The binder, a nanobody, covered a largely hydrophobic surface of helices and adjoining loops on the C-terminal domain of glutathione S-transferase AN1595 from Emericella nidulans. Every structure and binding outcome described here was computed, with no experimental measurement.

Target sequence: SSLDFVQIIRWISFTNTDVVTRMASWVRPLIGYTPYSKEEVLKAQQQTTQAIGVFEDSLRDRKYLVGDRLTLADIMCVSLVSFGFAQIFDKEWREAFPYFSGWYMMVMHLPIMKAVVEEVPFVEEGLPNAPP

Starting nanobody: QVQLQESGGGLVQAGGSLRLSCAASGTTFSIDVMGWYRQAPGKERELVASILDDGTTNYADSVKGRFTISRDNAKNTVYLQMNSLKPEDTAVYYCAVAREDSWSPLLFSVYWGQGTQVTVSS

Structure prediction before any mutation:
């Protein structure tokens, strides 16, 4: 529906603007691409965590981001956050986000995603907040 | 796709030197960041040194003046020259390379080597 389409665009836009930017600020100093500051990395981590809280709250009582079926919102957002699951959304961090993490694993293991993803990122220990 | 082959680890006496090498293969695209991490028993993995494709380097404070990172972009190979080695440098050293994602350029794909043991005896 038109309302569903608006919600799909809203999720994709939110993820690209609020989540991707924060994840980048968290990761880039830790791989030595930008200058490192423990406080700035902590800030980026907190901001990312807050943004993921939006996913967690929504996914508490729903299987998919929009409506009751898979949409482009799930496919696009899961692909973007997979960079987090590869590097910083580690086992300890994921304990606070069971619905988000459950949704991620569910979507990434759907047949349509398995056709293009050989190995689902799901890091055990993420990049530590330490200087490069 | 991307494969990392590390070499150069081993046993050395304090004050000695080692040179680690890591070649990235299976890619025709440039690598934006190459680096070395280490993990000692009971400690978290830490970045030792990194080098960008333009030659900009970063070093952990504990290794400044003793370790030198360099890269050969034609061979997609990164090197770590480790001089004046100390027992506290004992760790498994991991090569890592990172590339900006083509579709989401703020994000990086990071690839890890298997690690090579460096042991510095007193």
């Amino acid at each position: 529906s038109s309302l569903d389409f608006v919600q799909i665009i809203r999720w994709i836009s939110f993820t690209n603007t609020d989540v991707v930017t924060r994840m980048a600020s968290w990761v880039r100093p830790l791989i030595g691409y930008t200058p490192y500051s423990k406080e700035e990395v902590l800030k980026a981590q907190q901001q990312t965590t807050q943004a993921i809280g939006v996913f967690e709250d929504s996914l508490r009582d729903r299987k998919y981001l929009v409506g009751d079926r898979l949409t482009l919102a799930d496919i696009m957002c899961v692909s973007l956050v997979s960079f987090g699951f590869a590097q910083i959304f580690d086992k300890e961090w994921r304990e606070a986000f069971p619905y988000f993490s459950g949704w991620y694993m569910m979507v990434m293991h759907l047949p349509i995603m398995k056709a293009v993803v050989e190995e689902v990122p799901f890091v055990e220990e993420g990049l530590p907040n330490a200087p490069p | 796709q991307v494969q990392l082959q590390e070499s150069g680890g081993g046993l050395v006496q304090a004050g000695g030197s080692l040179r680690l090498s890591c070649a990235a293969s299976g890619t025709t695209f440039s690598i934006d960041v190459m680096g070395w991490y280490r993990q000692a028993p009971g400690k978290e993995r830490e970045l030792v040194a990194s080098i960008l494709d333009d030659g900009t380097t970063n070093y952990a404070d504990s290794v400044k003046g003793r370790f030198t990172i360099s890269r050969d972009n034609a061979k997609n190979t990164v090197y770590l020259q480790m001089n004046s080695l100390k027992p506290e440098d004992t760790a498994v050293y991991y090569c890592a390379v990172a590339r900006e994602d083509s579709w989401s350029p703020l994000l990086f794909s990071v690839y890890w080597g298997q690690g090579t043991q460096v042991t510095v005896s007193s």

Numbering is sequential along each chain and follows no antibody scheme. At the start, the binder's CDR3 loop lay across target V20, M23, R28, I31, Y33, F83 and Q87, while CDR1, CDR2 and the framework met the surrounding surface. Each variant was compared with the parent sequence, the best design at that point.

The first replacement, E100K in CDR3, removed a glutamate that formed a salt bridge with target R28 and a hydrogen bond with target Y33. Predicted affinity rose, and K100 entered the parent sequence. Lysine kept a hydrogen bond to Y33 and also packed against it, suggesting that contact with the tyrosine outweighed the lost charge pair.

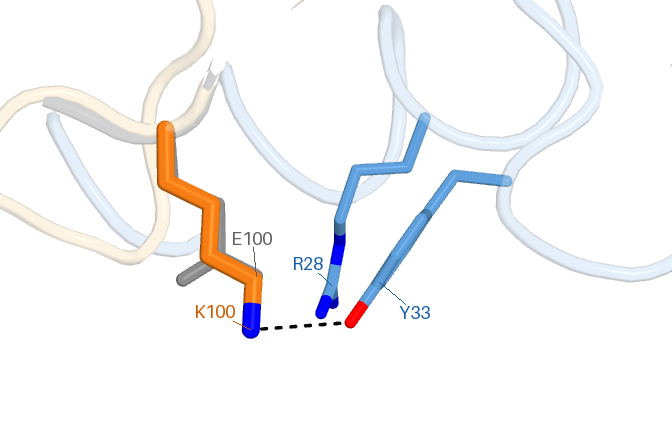
E100K beside target R28 and Y33, with the old side chain in gray, the new one in orange and target residues in blue. Here and below, any dashes link polar atoms that lie close in one sampled model; the discussion ignores those that don't recur across predictions.

K100W exchanged that lysine, with its hold on target Y33, for tryptophan. The replacement was predicted to be severely damaging. No reliable binding pose emerged, possibly because the rigid indole could not fit where a flexible chain had.

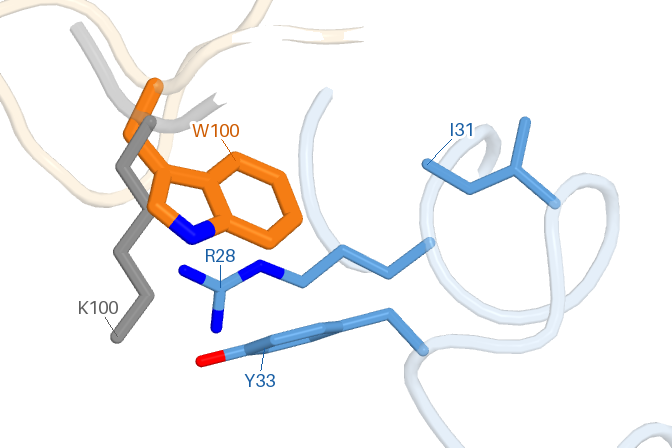
K100W with target R28, I31 and Y33.

D101S and S104V were made together in CDR3, where D101 rested on target F83 and S104 grazed target L80. The modelled interaction got stronger, and both were carried forward. S101 still met F83, V104 lightly touched target V20 and L80, and binder W103 gained packing against target S79, L80 and F83. A less polar loop may have settled better on this hydrophobic patch, although neither replacement could be credited alone.

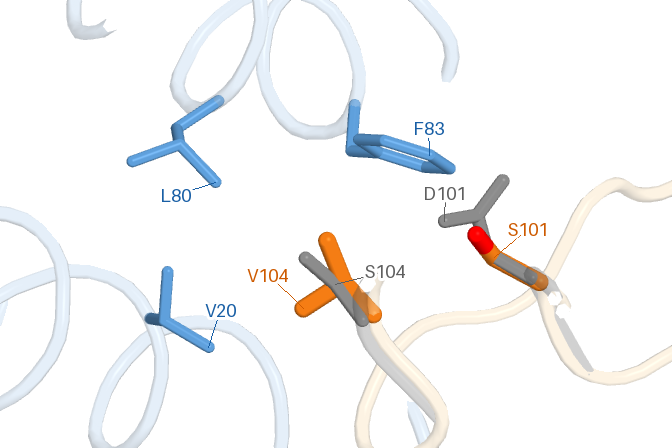
D101S and S104V with target V20, L80 and F83.

K100E restored the original glutamate in place of the lysine lying against target Y33. Predicted affinity fell. The glutamate only brushed Y33, and its salt bridge did not return. Binder V104 gained packing on target L80 and F83, but binder A60 and L106 lost theirs on target P132 and V20, respectively. The result again suggested that close contact with Y33 mattered at this position.

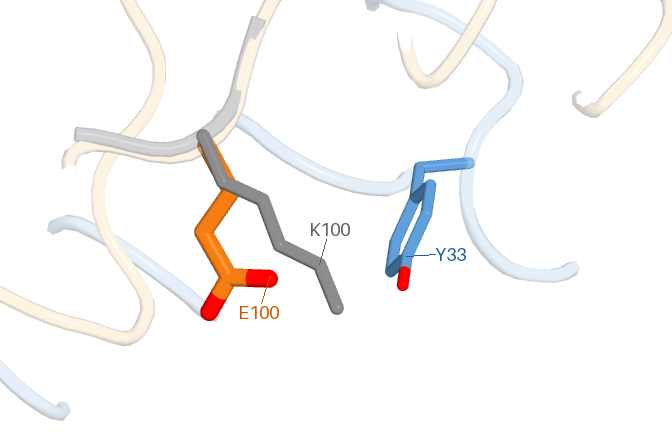
K100E with target Y33.

The next variant combined Y59T in CDR2 with F108R in CDR3. Y59 had made marginal contact with target P132, whereas F108 nestled against target R28, I31 and Y33. The modelled interaction became far weaker, and the binder could not be placed with confidence. Putting a positive charge in place of a ring beside R28 was a plausible cause, but the effect of Y59T was not separated.

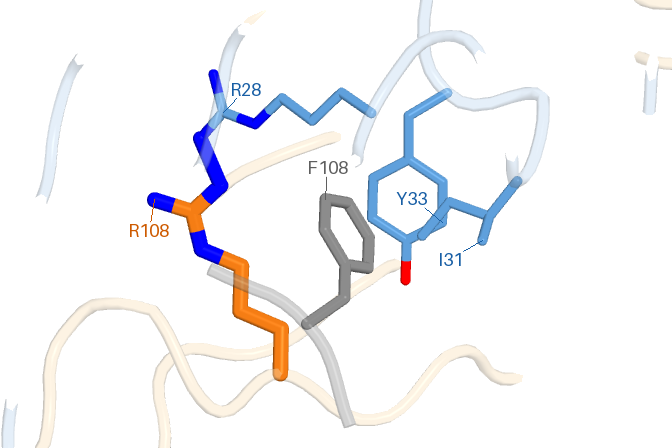
F108R with target R28, I31 and Y33.

S101K put a long, charged side chain where serine touched target F83. This was predicted to be damaging. Lysine still reached F83, and binder V104 gained packing on target L80, so the contacts did not explain the decline.

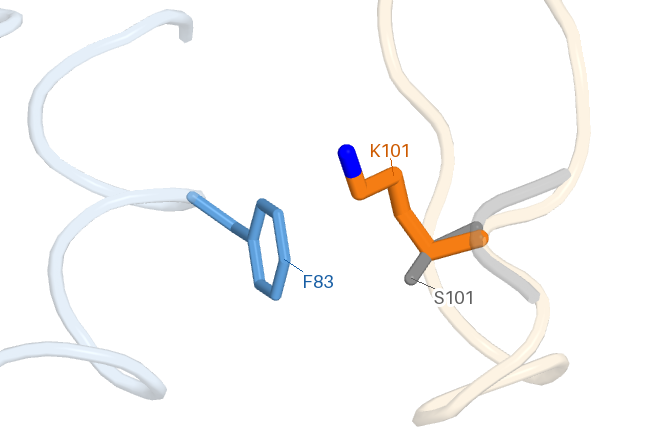
S101K with target F83.

S101F replaced the same serine, next to target F83, with an aromatic residue. Predicted affinity fell sharply. The new ring packed on F83, while binder W103 lost its contact there. Together with the lysine result, this suggested that position 101 had little room for a large side chain, whether charged or hydrophobic.

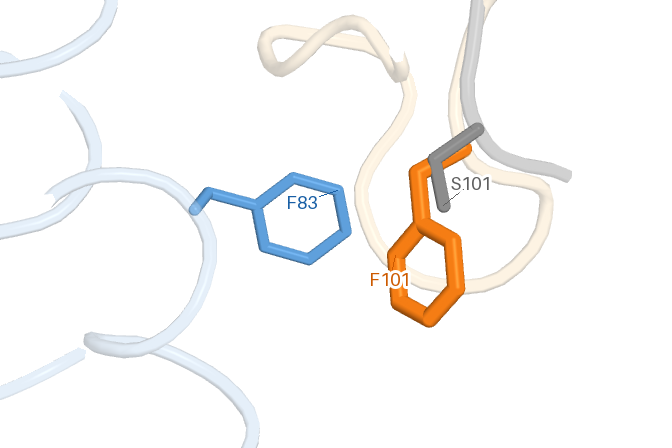
S101F with target F83.

L107V shortened a CDR3 leucine that spanned target V20, M23, A24 and F83. The modelled interaction got weaker. Valine retained only the F83 contact, probably because it lacked the reach to bridge these nonpolar helical residues.

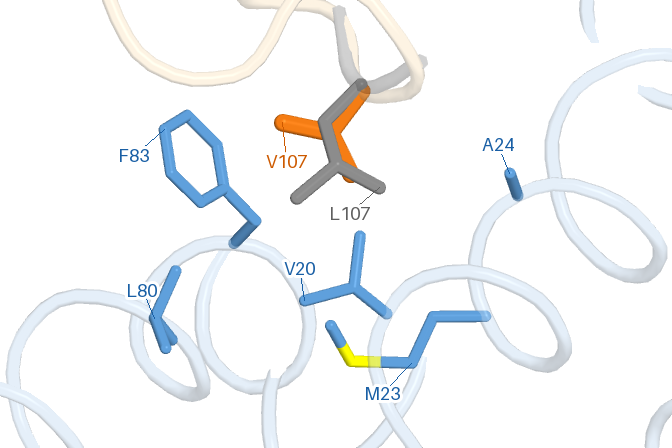
L107V with target V20, M23, A24, L80 and F83.

In CDR1, V33W enlarged a valine that sat against target Y33. A large fall in predicted affinity followed. Tryptophan instead packed on target I31 and hydrogen-bonded to its backbone, while binder S50 lost a hydrogen bond to the target G32 backbone and binder A60 left target P132. The added bulk may have shifted the binder, costing more than the new contacts supplied.

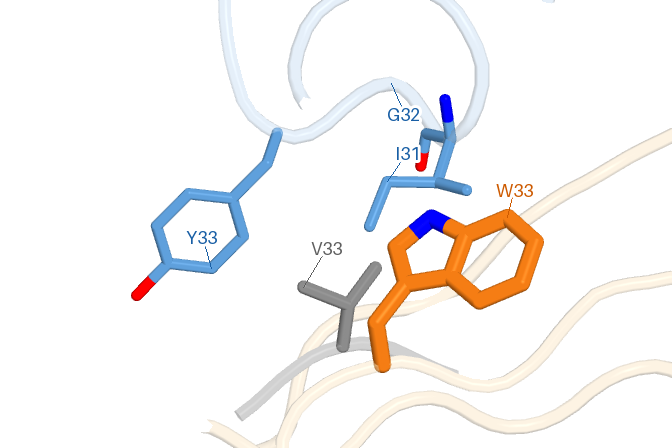
Binder V33W with target I31, G32 and Y33.

F108N substituted a small polar amide for the ring that lay against target R28, I31 and Y33. It was predicted to be highly damaging, and no dependable pose was obtained. Because this replacement was made alone, it pointed more directly to the phenylalanine as an anchor.

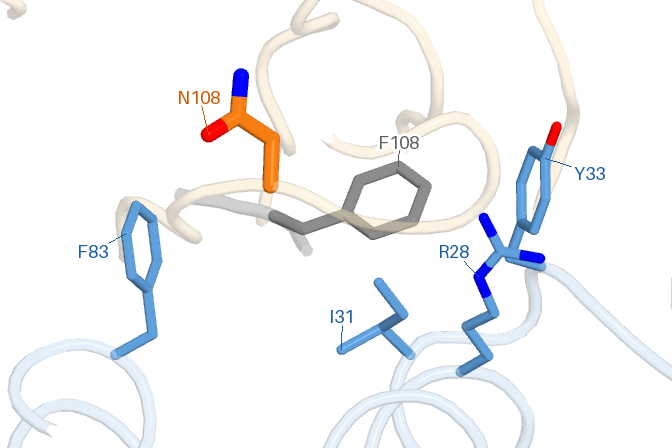
F108N, superimposed on the parent's pose, with target R28, I31, Y33 and F83.

V110I added a carbon to a CDR3 valine in contact with target Q87. The change was predicted to be advantageous and joined the parent sequence. Isoleucine packed on the same residue, although binder S50 lost its hydrogen bond to the target G32 backbone. No new partner explained the gain, but the larger side chain may have filled the space more fully.

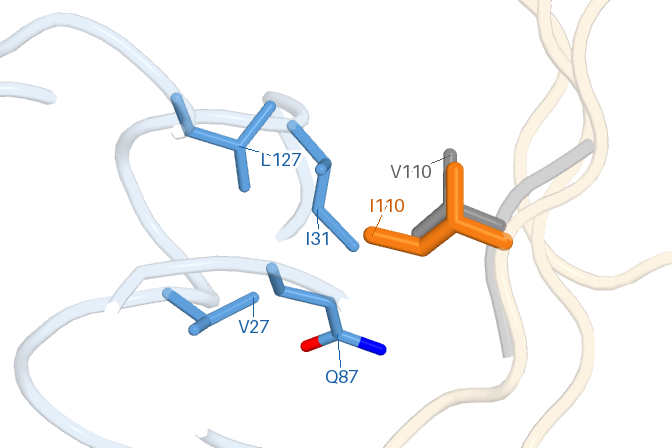
V110I with target V27, I31, Q87 and L127.

F108V placed a small hydrophobic residue where phenylalanine contacted target R28, I31 and Y33 and made a backbone hydrogen bond to target Q87. The modelled interaction got much weaker. Valine kept only the hydrogen bond. Elsewhere, binder W103 lost target F83 and gained M76, binder L107 lost target A24, and binder E44 gained target P128. Hydrophobic character was apparently insufficient without the size and flat face of the ring.

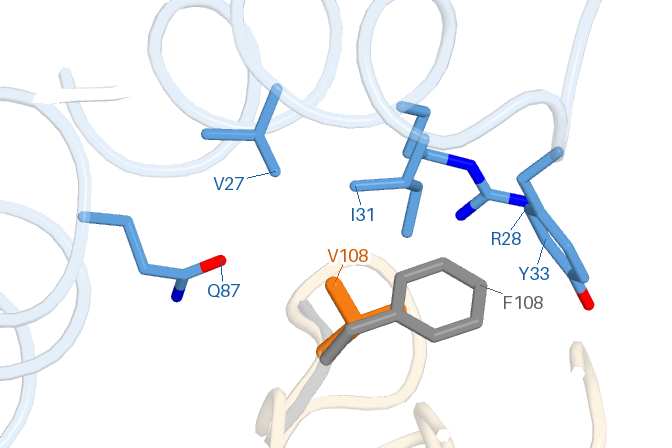
F108V with target V27, R28, I31, Y33 and Q87.

I110T replaced the isoleucine resting on target Q87 with a smaller, hydroxyl-bearing residue. Predicted affinity fell. Threonine hydrogen-bonded to Q87, and binder S50 packed on target G32 and regained its bond to that backbone. The order of isoleucine, valine and threonine suggested that nonpolar packing was worth more here than hydrogen bonds, which must compete with water.

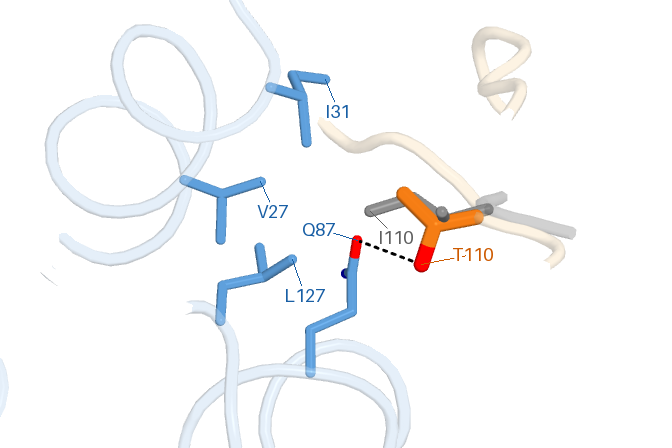
I110T with target V27, I31, Q87 and L127.

Near the base of CDR3, A98Y replaced an alanine that only skimmed target I31. The prediction was of severe damage to binding. Tyrosine packed on I31, binder N58 hydrogen-bonded to the target G32 backbone and binder W103 reached target M76, while binder A60 lost target P132. These changes did not readily explain so large a decline, though crowding was possible.

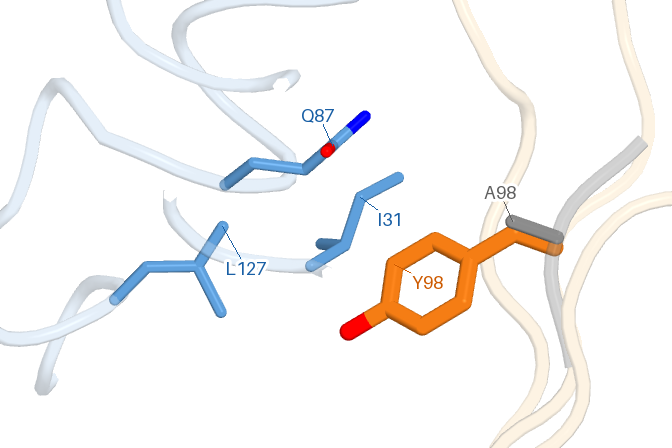
A98Y with target I31, Q87 and L127.

W103K and L106Q were introduced together in CDR3. W103 had covered target S79, L80 and F83, and L106 had touched target V20 while hydrogen-bonding through its backbone to target R28. The pair was predicted to be tolerated, with essentially no change, and the parent sequence was retained. Q106 preserved both interactions, whereas K103 made no persistent contact with the target. Either the tryptophan contributed less than its contacts implied, or the glutamine offset its loss.

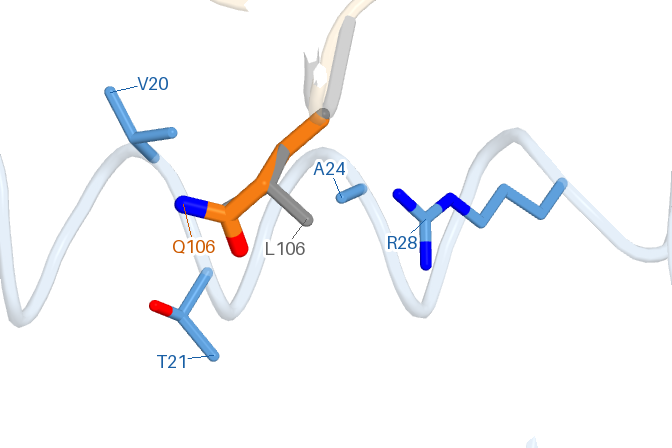
L106Q with target V20, T21, A24 and R28.

The best design carried E100K, D101S, S104V and V110I. Its predicted affinity was far higher than that of the starting nanobody, and its interface was modelled with confidence.

Final sequence: QVQLQESGGGLVQAGGSLRLSCAASGTTFSIDVMGWYRQAPGKERELVASILDDGTTNYADSVKGRFTISRDNAKNTVYLQMNSLKPEDTAVYYCAVARKSSWVPLLFSIYWGQGTQVTVSS

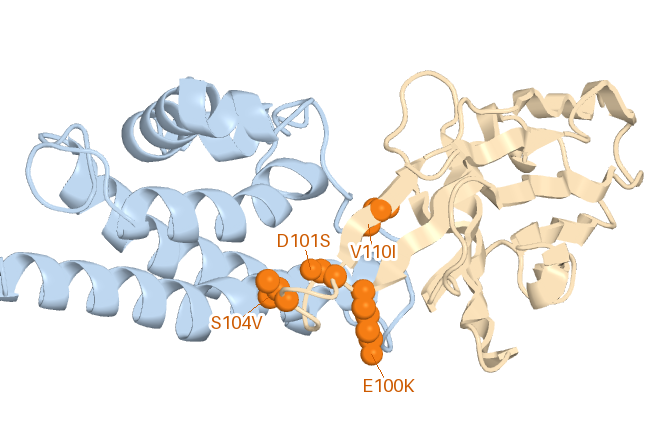
The final complex, with the target in pale blue, the binder in pale orange and side chains that differ from the start as orange spheres.

Overall, the predictions favored a binder built around a hydrophobic stretch of CDR3: phenylalanine at 108 against target R28, I31 and Y33, leucine at 107 reaching from target V20, M23 and A24 to F83, and isoleucine at 110 on target Q87. They preferred lysine over glutamate or tryptophan at 100, beside target Y33, and a small serine at 101, beside target F83, in combination with valine at 104. Binder positions 103 and 106 accepted polar residues when changed together. The predictions argued against making 107, 108 or 110 smaller or more polar, and against large aromatic side chains at binder positions 33, 98, 100 and 101, even where these made new contacts.